# Tuning a nanobody against a DUF4411 family protein

An aspartate sits in a loop near the C-terminus of our target, a DUF4411 family protein from Bacteroidota. The starting nanobody surrounds it with side chains from all three CDRs. Every structure here, like every gain, loss or tie, is a computational estimate rather than a measurement.

Target sequence, possibly a single domain: MFEEDHIKYCVDANMLIQAWQKYYSPTICPSYWDVLNELGKKGIIFVPELVYEEIEKGEDDLYKWLKNSDIPIKKIDMAVTNCLKKIYAANPNHQYLVSSNQIHSKADPWVIAHAMNENAVVVTKEKKDFIKRQTKIKIPHICDNMGVRWMDDFEFVKELDIKFVCSL

Starting nanobody: QVQLQESGGGLVQPGGSLRLSCAASGFTSRIISMRWYRQAPGEEREFVAFINLLLDTTNYADSVKGRFTISRDNGKNTLYLQMNSLKPEDTAVYFCVARPGIDGLSWGQGTQVTVSS

Computed backbone of the complex, before any changes:
Amino acid sequence: MFEEDHIKYCVDANMLIQAWQKYYSPTICPSYWDVLNELGKKGIIFVPELVYEEIEKGEDDLYKWLKNSDIPIKKIDMAVTNCLKKIYAANPNHQYLVSSNQIHSKADPWVIAHAMNENAVVVTKEKKDFIKRQTKIKIPHICDNMGVRWMDDFEFVKELDIKFVCSL
Amino acid sequence: QVQLQESGGGLVQPGGSLRLSCAASGFTSRIISMRWYRQAPGEEREFVAFINLLLDTTNYADSVKGRFTISRDNGKNTLYLQMNSLKPEDTAVYFCVARPGIDGLSWGQGTQVTVSS
Repeated sequence: MFEEDHIKYCVDANMLIQAWQKYYSPTICPSYWDVLNELGKKGIIFVPELVYEEIEKGEDDLYKWLKNSDIPIKKIDMAVTNCLKKIYAANPNHQYLVSSNQIHSKADPWVIAHAMNENAVVVTKEKKDFIKRQTKIKIPHICDNMGVRWMDDFEFVKELDIKFVCSL
Repeated sequence: QVQLQESGGGLVQPGGSLRLSCAASGFTSRIISMRWYRQAPGEEREFVAFINLLLDTTNYADSVKGRFTISRDNGKNTLYLQMNSLKPEDTAVYFCVARPGIDGLSWGQGTQVTVSS
């Protein structure tokens, strides 16, 4: 039985938003969204509560799709909150991700905390650019500092060996 | 280091059936997907069938679609290829292939299938 060795994937808001609007739009690649739904049914991917709330504010077709999907929404609880405290304690510069400043999504620190709690890989479209100023720290930098694996959605598709077949 | 052992090959008449088996062992991490490839003498390896073990989705080469079925037995860590309506052009060494992670594929040693009257 191949079933007991679950790697879980924690999905960031920008991964869903950019896929919907650009790379894997449902008009071009509806199968991408069927795959995400099936992975959700199997407990392989999940969406943090605040990522869901960020998408809900858009009140668009992506929200309608996600609302009707089988993707688990993981709520904030004491265990996730303790993971966030570890993020804050590990490096003083991590405060710039968790700031209520409008430069960063308020969901971002919780994405990492949920991933730590679930022992999951973060899937995000944020890039690990060179930082001149620590106020520009992003999800990939903190993931590296905390020992949390992360990847973009293209790497995610490759890691899970997902195949798309087109009609000619 | 995944180890793959194929079995079930042999000689069969056109129109006949065979079921190939591939027992997987020695893996330390989850196997993401498995495949069957085949190679006839003097030819390159050819994709036959694919299964994603996370999604339970399958894909087949056009030449075998409708005749071959890839499946698995979760309790035995075994992959199967049910081959029906066999044709002489299906004659080949069949290889089981596993992808245990993003890096590299692990290949079995192969099993001979011969379809001739």

Numbering is sequential along each chain, with no antibody scheme. The aspartate is target D161, and the site also includes a helix carrying target V35, E38, L39 and K42, plus the target's N-terminus. All substitutions are in the binder, and each mutant is built on and compared with the running best.

## F27→Y, N52→S and N59→R

Q: In CDR1, F27 rests on target F2. In CDR2, N52 hydrogen-bonds to the backbone of target L160 and D161, and N59 grazes target V165. What if all three change?

A: The mutant is predicted to bind far worse, with no reliable placement on the target. Serine may be too short for those backbone bonds, but no substitution is isolated.

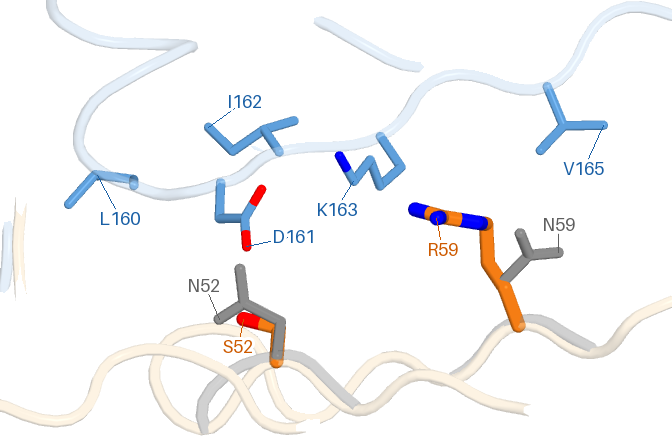
N52→S and N59→R overlaid on the earlier pose near target L160, D161, K163 and V165, with old side chains gray, new ones orange and target residues blue. In every panel, a dashed line is a polar contact in that particular model; the text follows the consensus of the predictions, so the two can differ.

## I32→N and R99→Q

Q: I32 in CDR1 leans on target L160. R99 in CDR3 forms a salt bridge with target D161 and hydrogen-bonds to the target's K158 backbone. How do two amides fare?

A: The prediction is about level. N32 keeps the old contact and adds a hydrogen bond to the backbone of target E159, while Q99 only lies against target D161. Binder D56 also loses its salt bridge to target K42, so gains and losses may cancel.

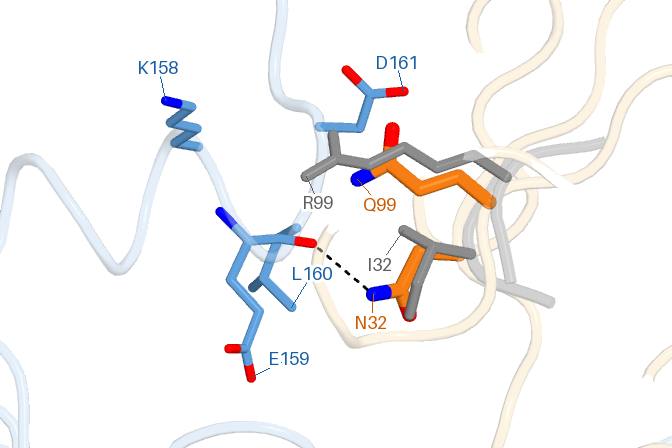
I32→N and R99→Q beside target K158 to D161.

## N59→M, R99→Q and P100→T

Q: N59 skims target V165, R99 pairs with target D161, and P100 in CDR3 has no steady partner. What does this combination do?

A: It comes out ahead in the prediction and becomes the running best. M59 lies against target K163, while binder I31 and I102 pick up target F2 and K158, respectively. Q99 gives up the salt bridge and T100 has no lasting contact. Extra nonpolar packing may explain the gain, though the credit can't be divided.

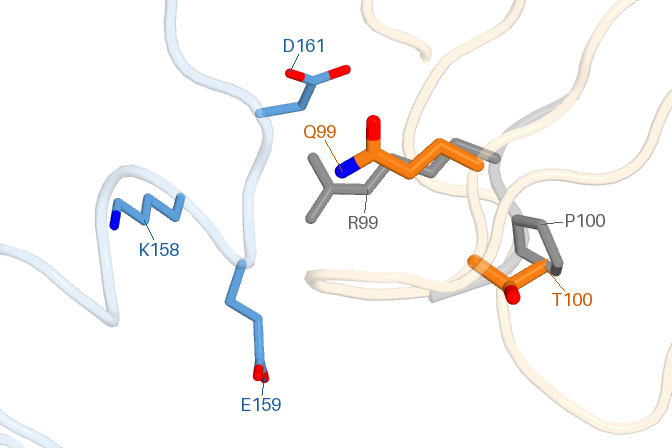
R99→Q and P100→T with target K158, E159 and D161.

## S33→I

Q: S33 in CDR1 sits against target D161 and hydrogen-bonds to it. What happens with isoleucine?

A: Predicted affinity decreases sharply, and the complex no longer models reliably. Isoleucine probably crowds the carboxylate while offering it no hydrogen bond.

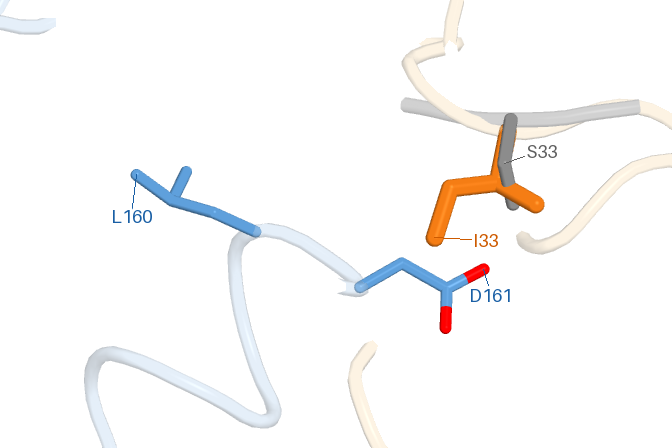
S33→I overlaid on the earlier pose beside target L160 and D161.

## S33→Y

Q: Tyrosine has a hydroxyl, like the one S33 offers target D161. How does it compare?

A: It underperforms badly in silico, with no convincing pose. The ring carries its hydroxyl much farther out, which suggests that size matters here.

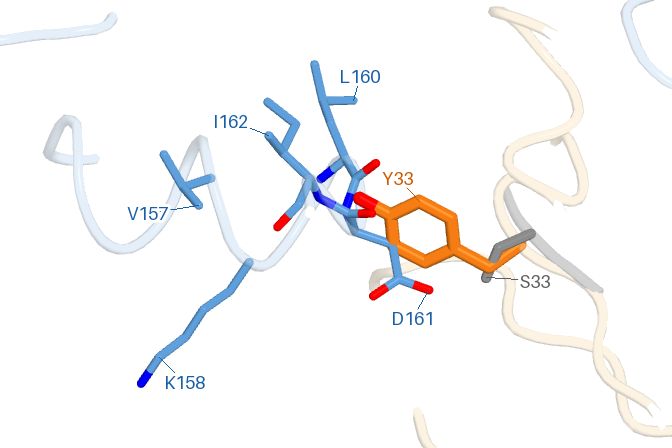
S33→Y overlaid on the earlier pose among target V157, K158, L160, D161 and I162.

## I32→N

Q: I32 still touches target L160. What does asparagine do by itself in this background?

A: The mutant is predicted to bind better, and N32 is carried forward. It keeps the contact with target L160 and hydrogen-bonds to the backbone of target E159. That bond, which isoleucine's side chain cannot make, is the likely benefit, even though binder R30 now approaches the like-charged target R149.

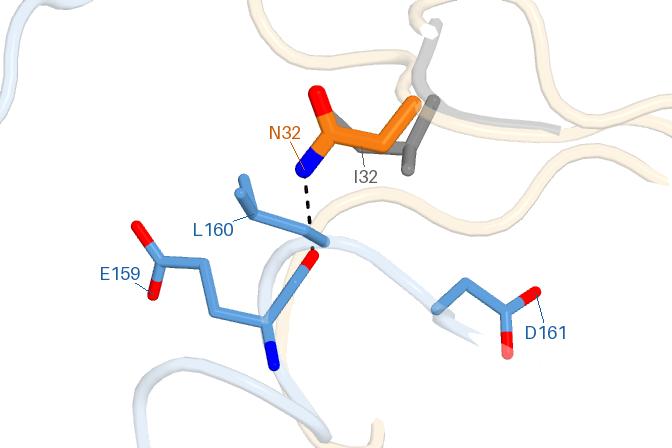
I32→N beside target E159, L160 and D161.

## L54→R, L55→D and Q99→M

Q: In CDR2, L54 nestles against target I44 and L160, and L55 against target V35, E38 and L39. Q99 touches target D161 and bonds to the target's K158 backbone. What follows from replacing all three?

A: The change is computed to be highly unfavorable, leaving no dependable pose. Charges on a largely hydrophobic patch are a plausible cause, especially aspartate near target E38, but methionine also removes an amide.

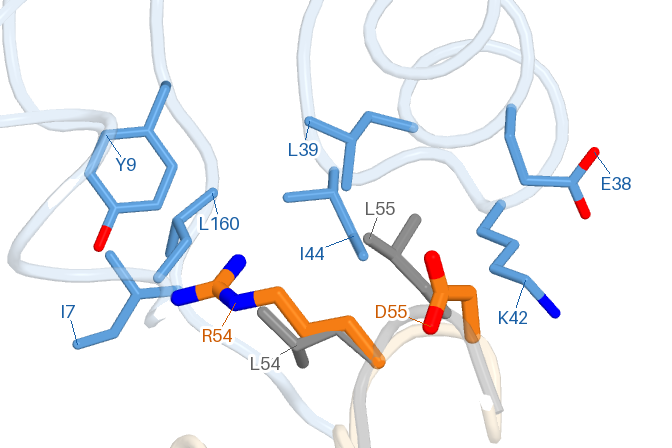
L54→R and L55→D overlaid on the earlier pose near target E38, L39, K42, I44 and L160.

## N32→I and L54→M

Q: N32 bonds to the backbone of target E159, and L54 contacts target I44 and L160. How do isoleucine and methionine do?

A: They come out behind in the prediction. I32 loses the hydrogen bond, and M54 touches target H6 and I44 but leaves L160. Undoing the earlier gain at position 32 could suffice, so methionine's share is unclear.

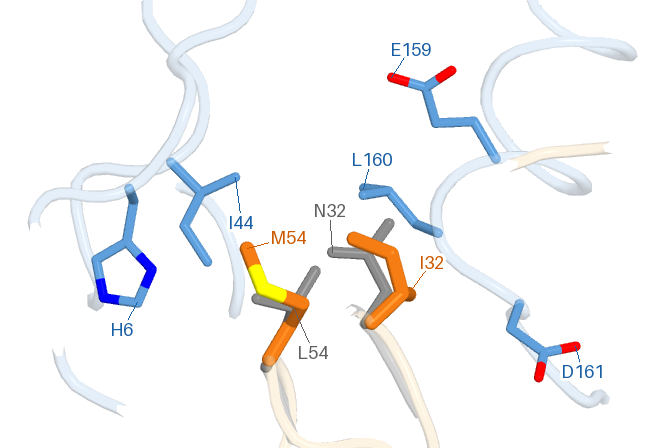
N32→I and L54→M with target H6, I44, E159 and L160.

## N52→A

Q: N52 hydrogen-bonds to the backbone of target L160 and D161. What does trimming it to alanine do?

A: Predicted affinity falls steeply, and no binding mode is well supported. The amide probably holds CDR2 in register with the target loop, which also fits the earlier mutant containing S52.

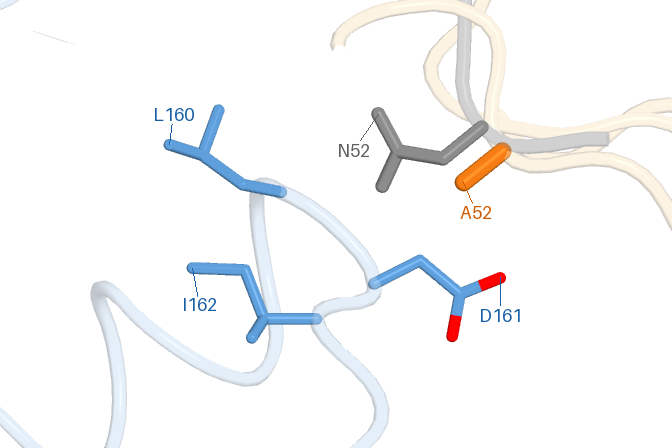
N52→A beside target L160, D161 and I162.

## G101→R

Q: G101 in CDR3 just brushes target E159. What does a positive charge bring?

A: The mutant is predicted to bind worse. R101 ends up near target R149, with no salt bridge to E159, and binder M59 loses contact with target V165. Repulsion may be responsible, as may the loss of glycine's flexibility.

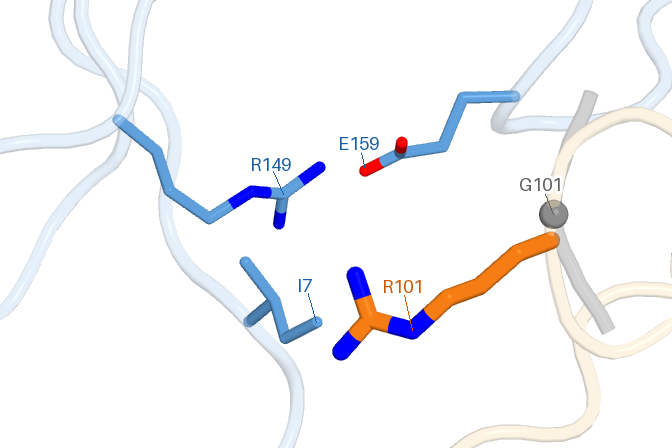
G101→R with target I7, R149 and E159.

## S29→A, S33→T and G101→R

Q: S29 in CDR1 has no steady contact, S33 bonds to target D161, and G101 grazes target E159. How does this trio fare?

A: It comes out far behind in the prediction, without a trustworthy pose. R101 alone cost less, so threonine's extra methyl beside target D161 is a suspect, though not an isolated one.

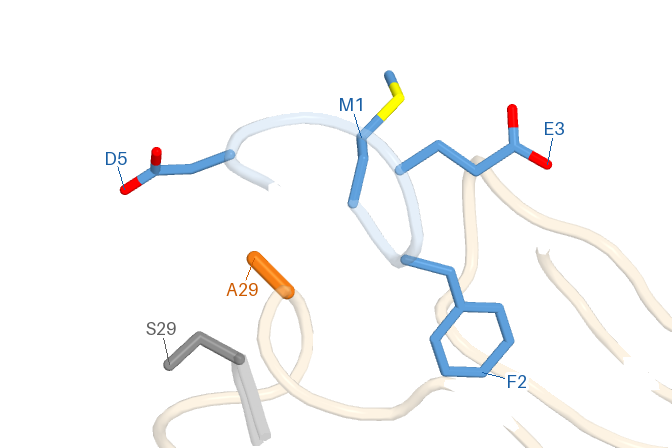
S29→A near target M1, F2, E3 and D5.

## S33→H and M34→Y

Q: S33 bonds to target D161, and its neighbor M34 touches target F2. What happens with rings at both positions?

A: The pair is computed to be strongly unfavorable, and its placement is uncertain. Histidine may be too bulky, like the other replacements for S33, but tyrosine could also disturb the binder's core.

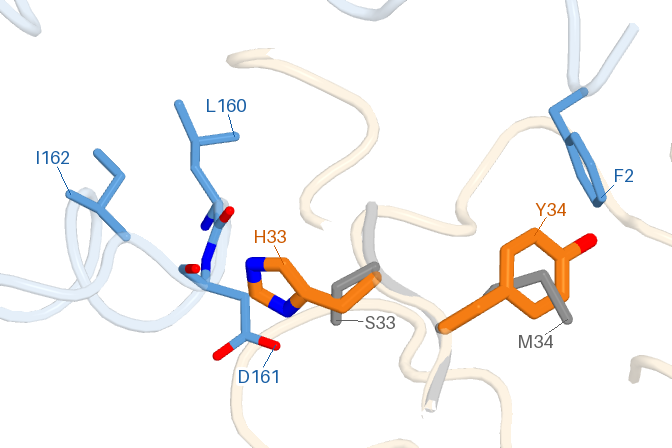
S33→H and M34→Y overlaid on the earlier pose near target F2, L160, D161 and I162.

## I102→Q

Q: I102 in CDR3 lies across target E155, K158 and E159. What does glutamine change?

A: Predicted affinity holds about steady, and the running best stays. Q102 only skims target R149 and E159, while binder R30 leaves target R149 and bonds to the target's I7 backbone. Isoleucine's packing on this charged surface seems dispensable.

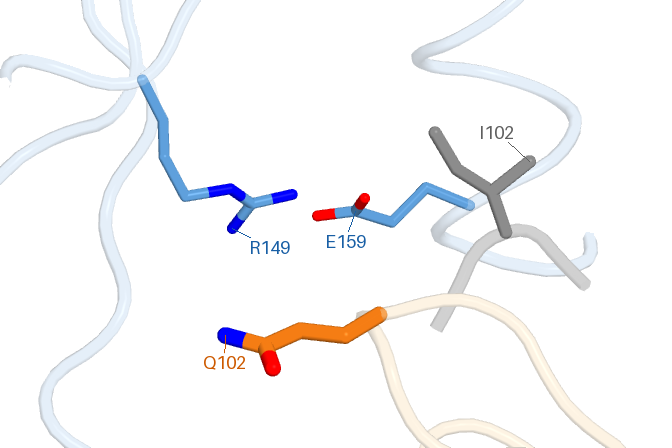
I102→Q near target R149 and E159, with the old binder overlaid on the new pose.

## L53→P and L55→W

Q: In CDR2, L53 touches target F2, and L55 fits against target V35, E38 and L39. How do proline and tryptophan compare?

A: The mutant underperforms by a wide margin in silico and finds no reliable pose. Proline could distort the loop, or tryptophan could be too large against the helix.

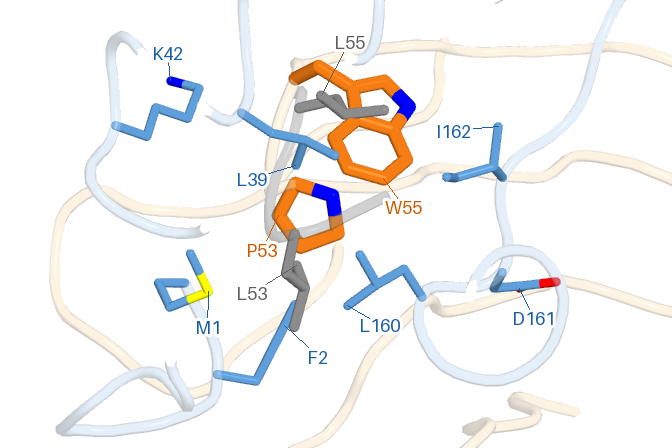
L53→P and L55→W with target F2, L39, K42 and L160.

## F27→W and I102→S

Q: F27 no longer has a steady target contact, while I102 still spans target E155, K158 and E159. What if one grows and the other shrinks?

A: Predicted affinity increases, and both substitutions are kept. S102 hydrogen-bonds through its backbone to target E159, and binder framework residue N74 gains contact with target F2. W27 has no steady contact, so any effect is presumably indirect. Serine may let CDR3 settle closer, but neither substitution is tested alone.

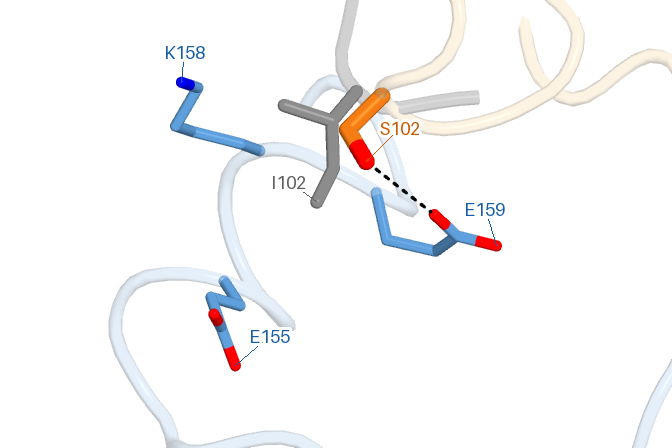
I102→S beside target E155, K158 and E159.

## L54→I and Q99→R

Q: L54 now contacts target H6, I44 and L160, and its backbone bonds to target K42. Q99 touches target D161 and bonds to the backbone of target K158 and E159. What do isoleucine and the original arginine do?

A: This mutant is predicted to bind worse. R99 regains its salt bridge to target D161 but drops the bond to E159. I54 retains only target L160, and binder D56 loses its salt bridge to target K42. A looser CDR2 may outweigh the restored charge pair.

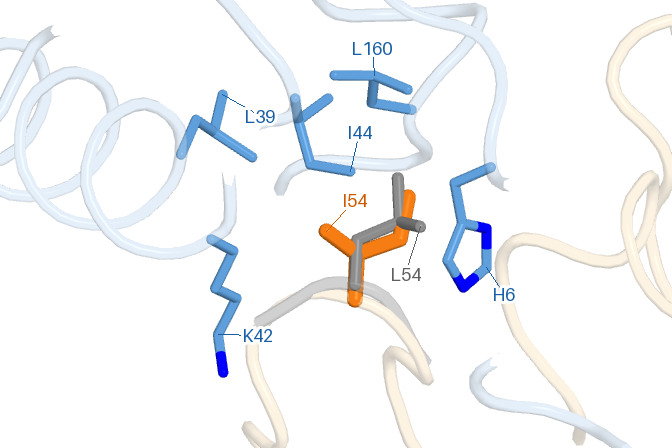
L54→I with target H6, L39, K42, I44 and L160.

## The overall best design

The overall best carries F27→W, I32→N, N59→M, R99→Q, P100→T and I102→S. It is predicted to bind far better than the start, with a confidently modelled interface.

Final nanobody: QVQLQESGGGLVQPGGSLRLSCAASGWTSRINSMRWYRQAPGEEREFVAFINLLLDTTMYADSVKGRFTISRDNGKNTLYLQMNSLKPEDTAVYFCVAQTGSDGLSWGQGTQVTVSS

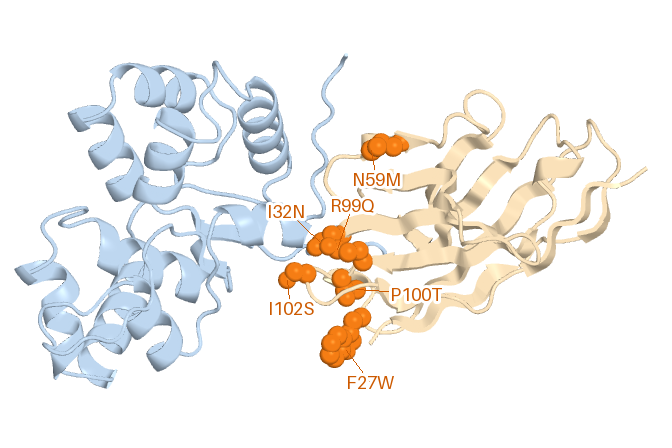
The final complex, with the target pale blue, the binder pale orange and side chains that differ from the start as orange spheres.

## What this target wants

The predictions favor a close polar fit along target K158 to D161. On the binder, that means a small serine at 33 and a salt bridge from R35, both to target D161, with the amides of N32, N52 and Q99 reaching the target's backbone. The evidence is most direct for positions 32, 33 and 52; R35 is never varied.

Around that center, the models favor hydrophobic side chains: binder M34 and L53 at target F2, L54 at target I44 and L160, L55 against the helix, and M59 at target K163 and V165. Binder D56 pairs with target K42, and position 102 accepts a polar residue. This advice rests on contacts and mostly on combined substitutions.

The predictions argue against enlarging binder S33, shortening N52 or putting arginine at 101 near target R149. Less certainly, they discourage adding charge to the binder's leucines at 53 to 55 or changing their shape.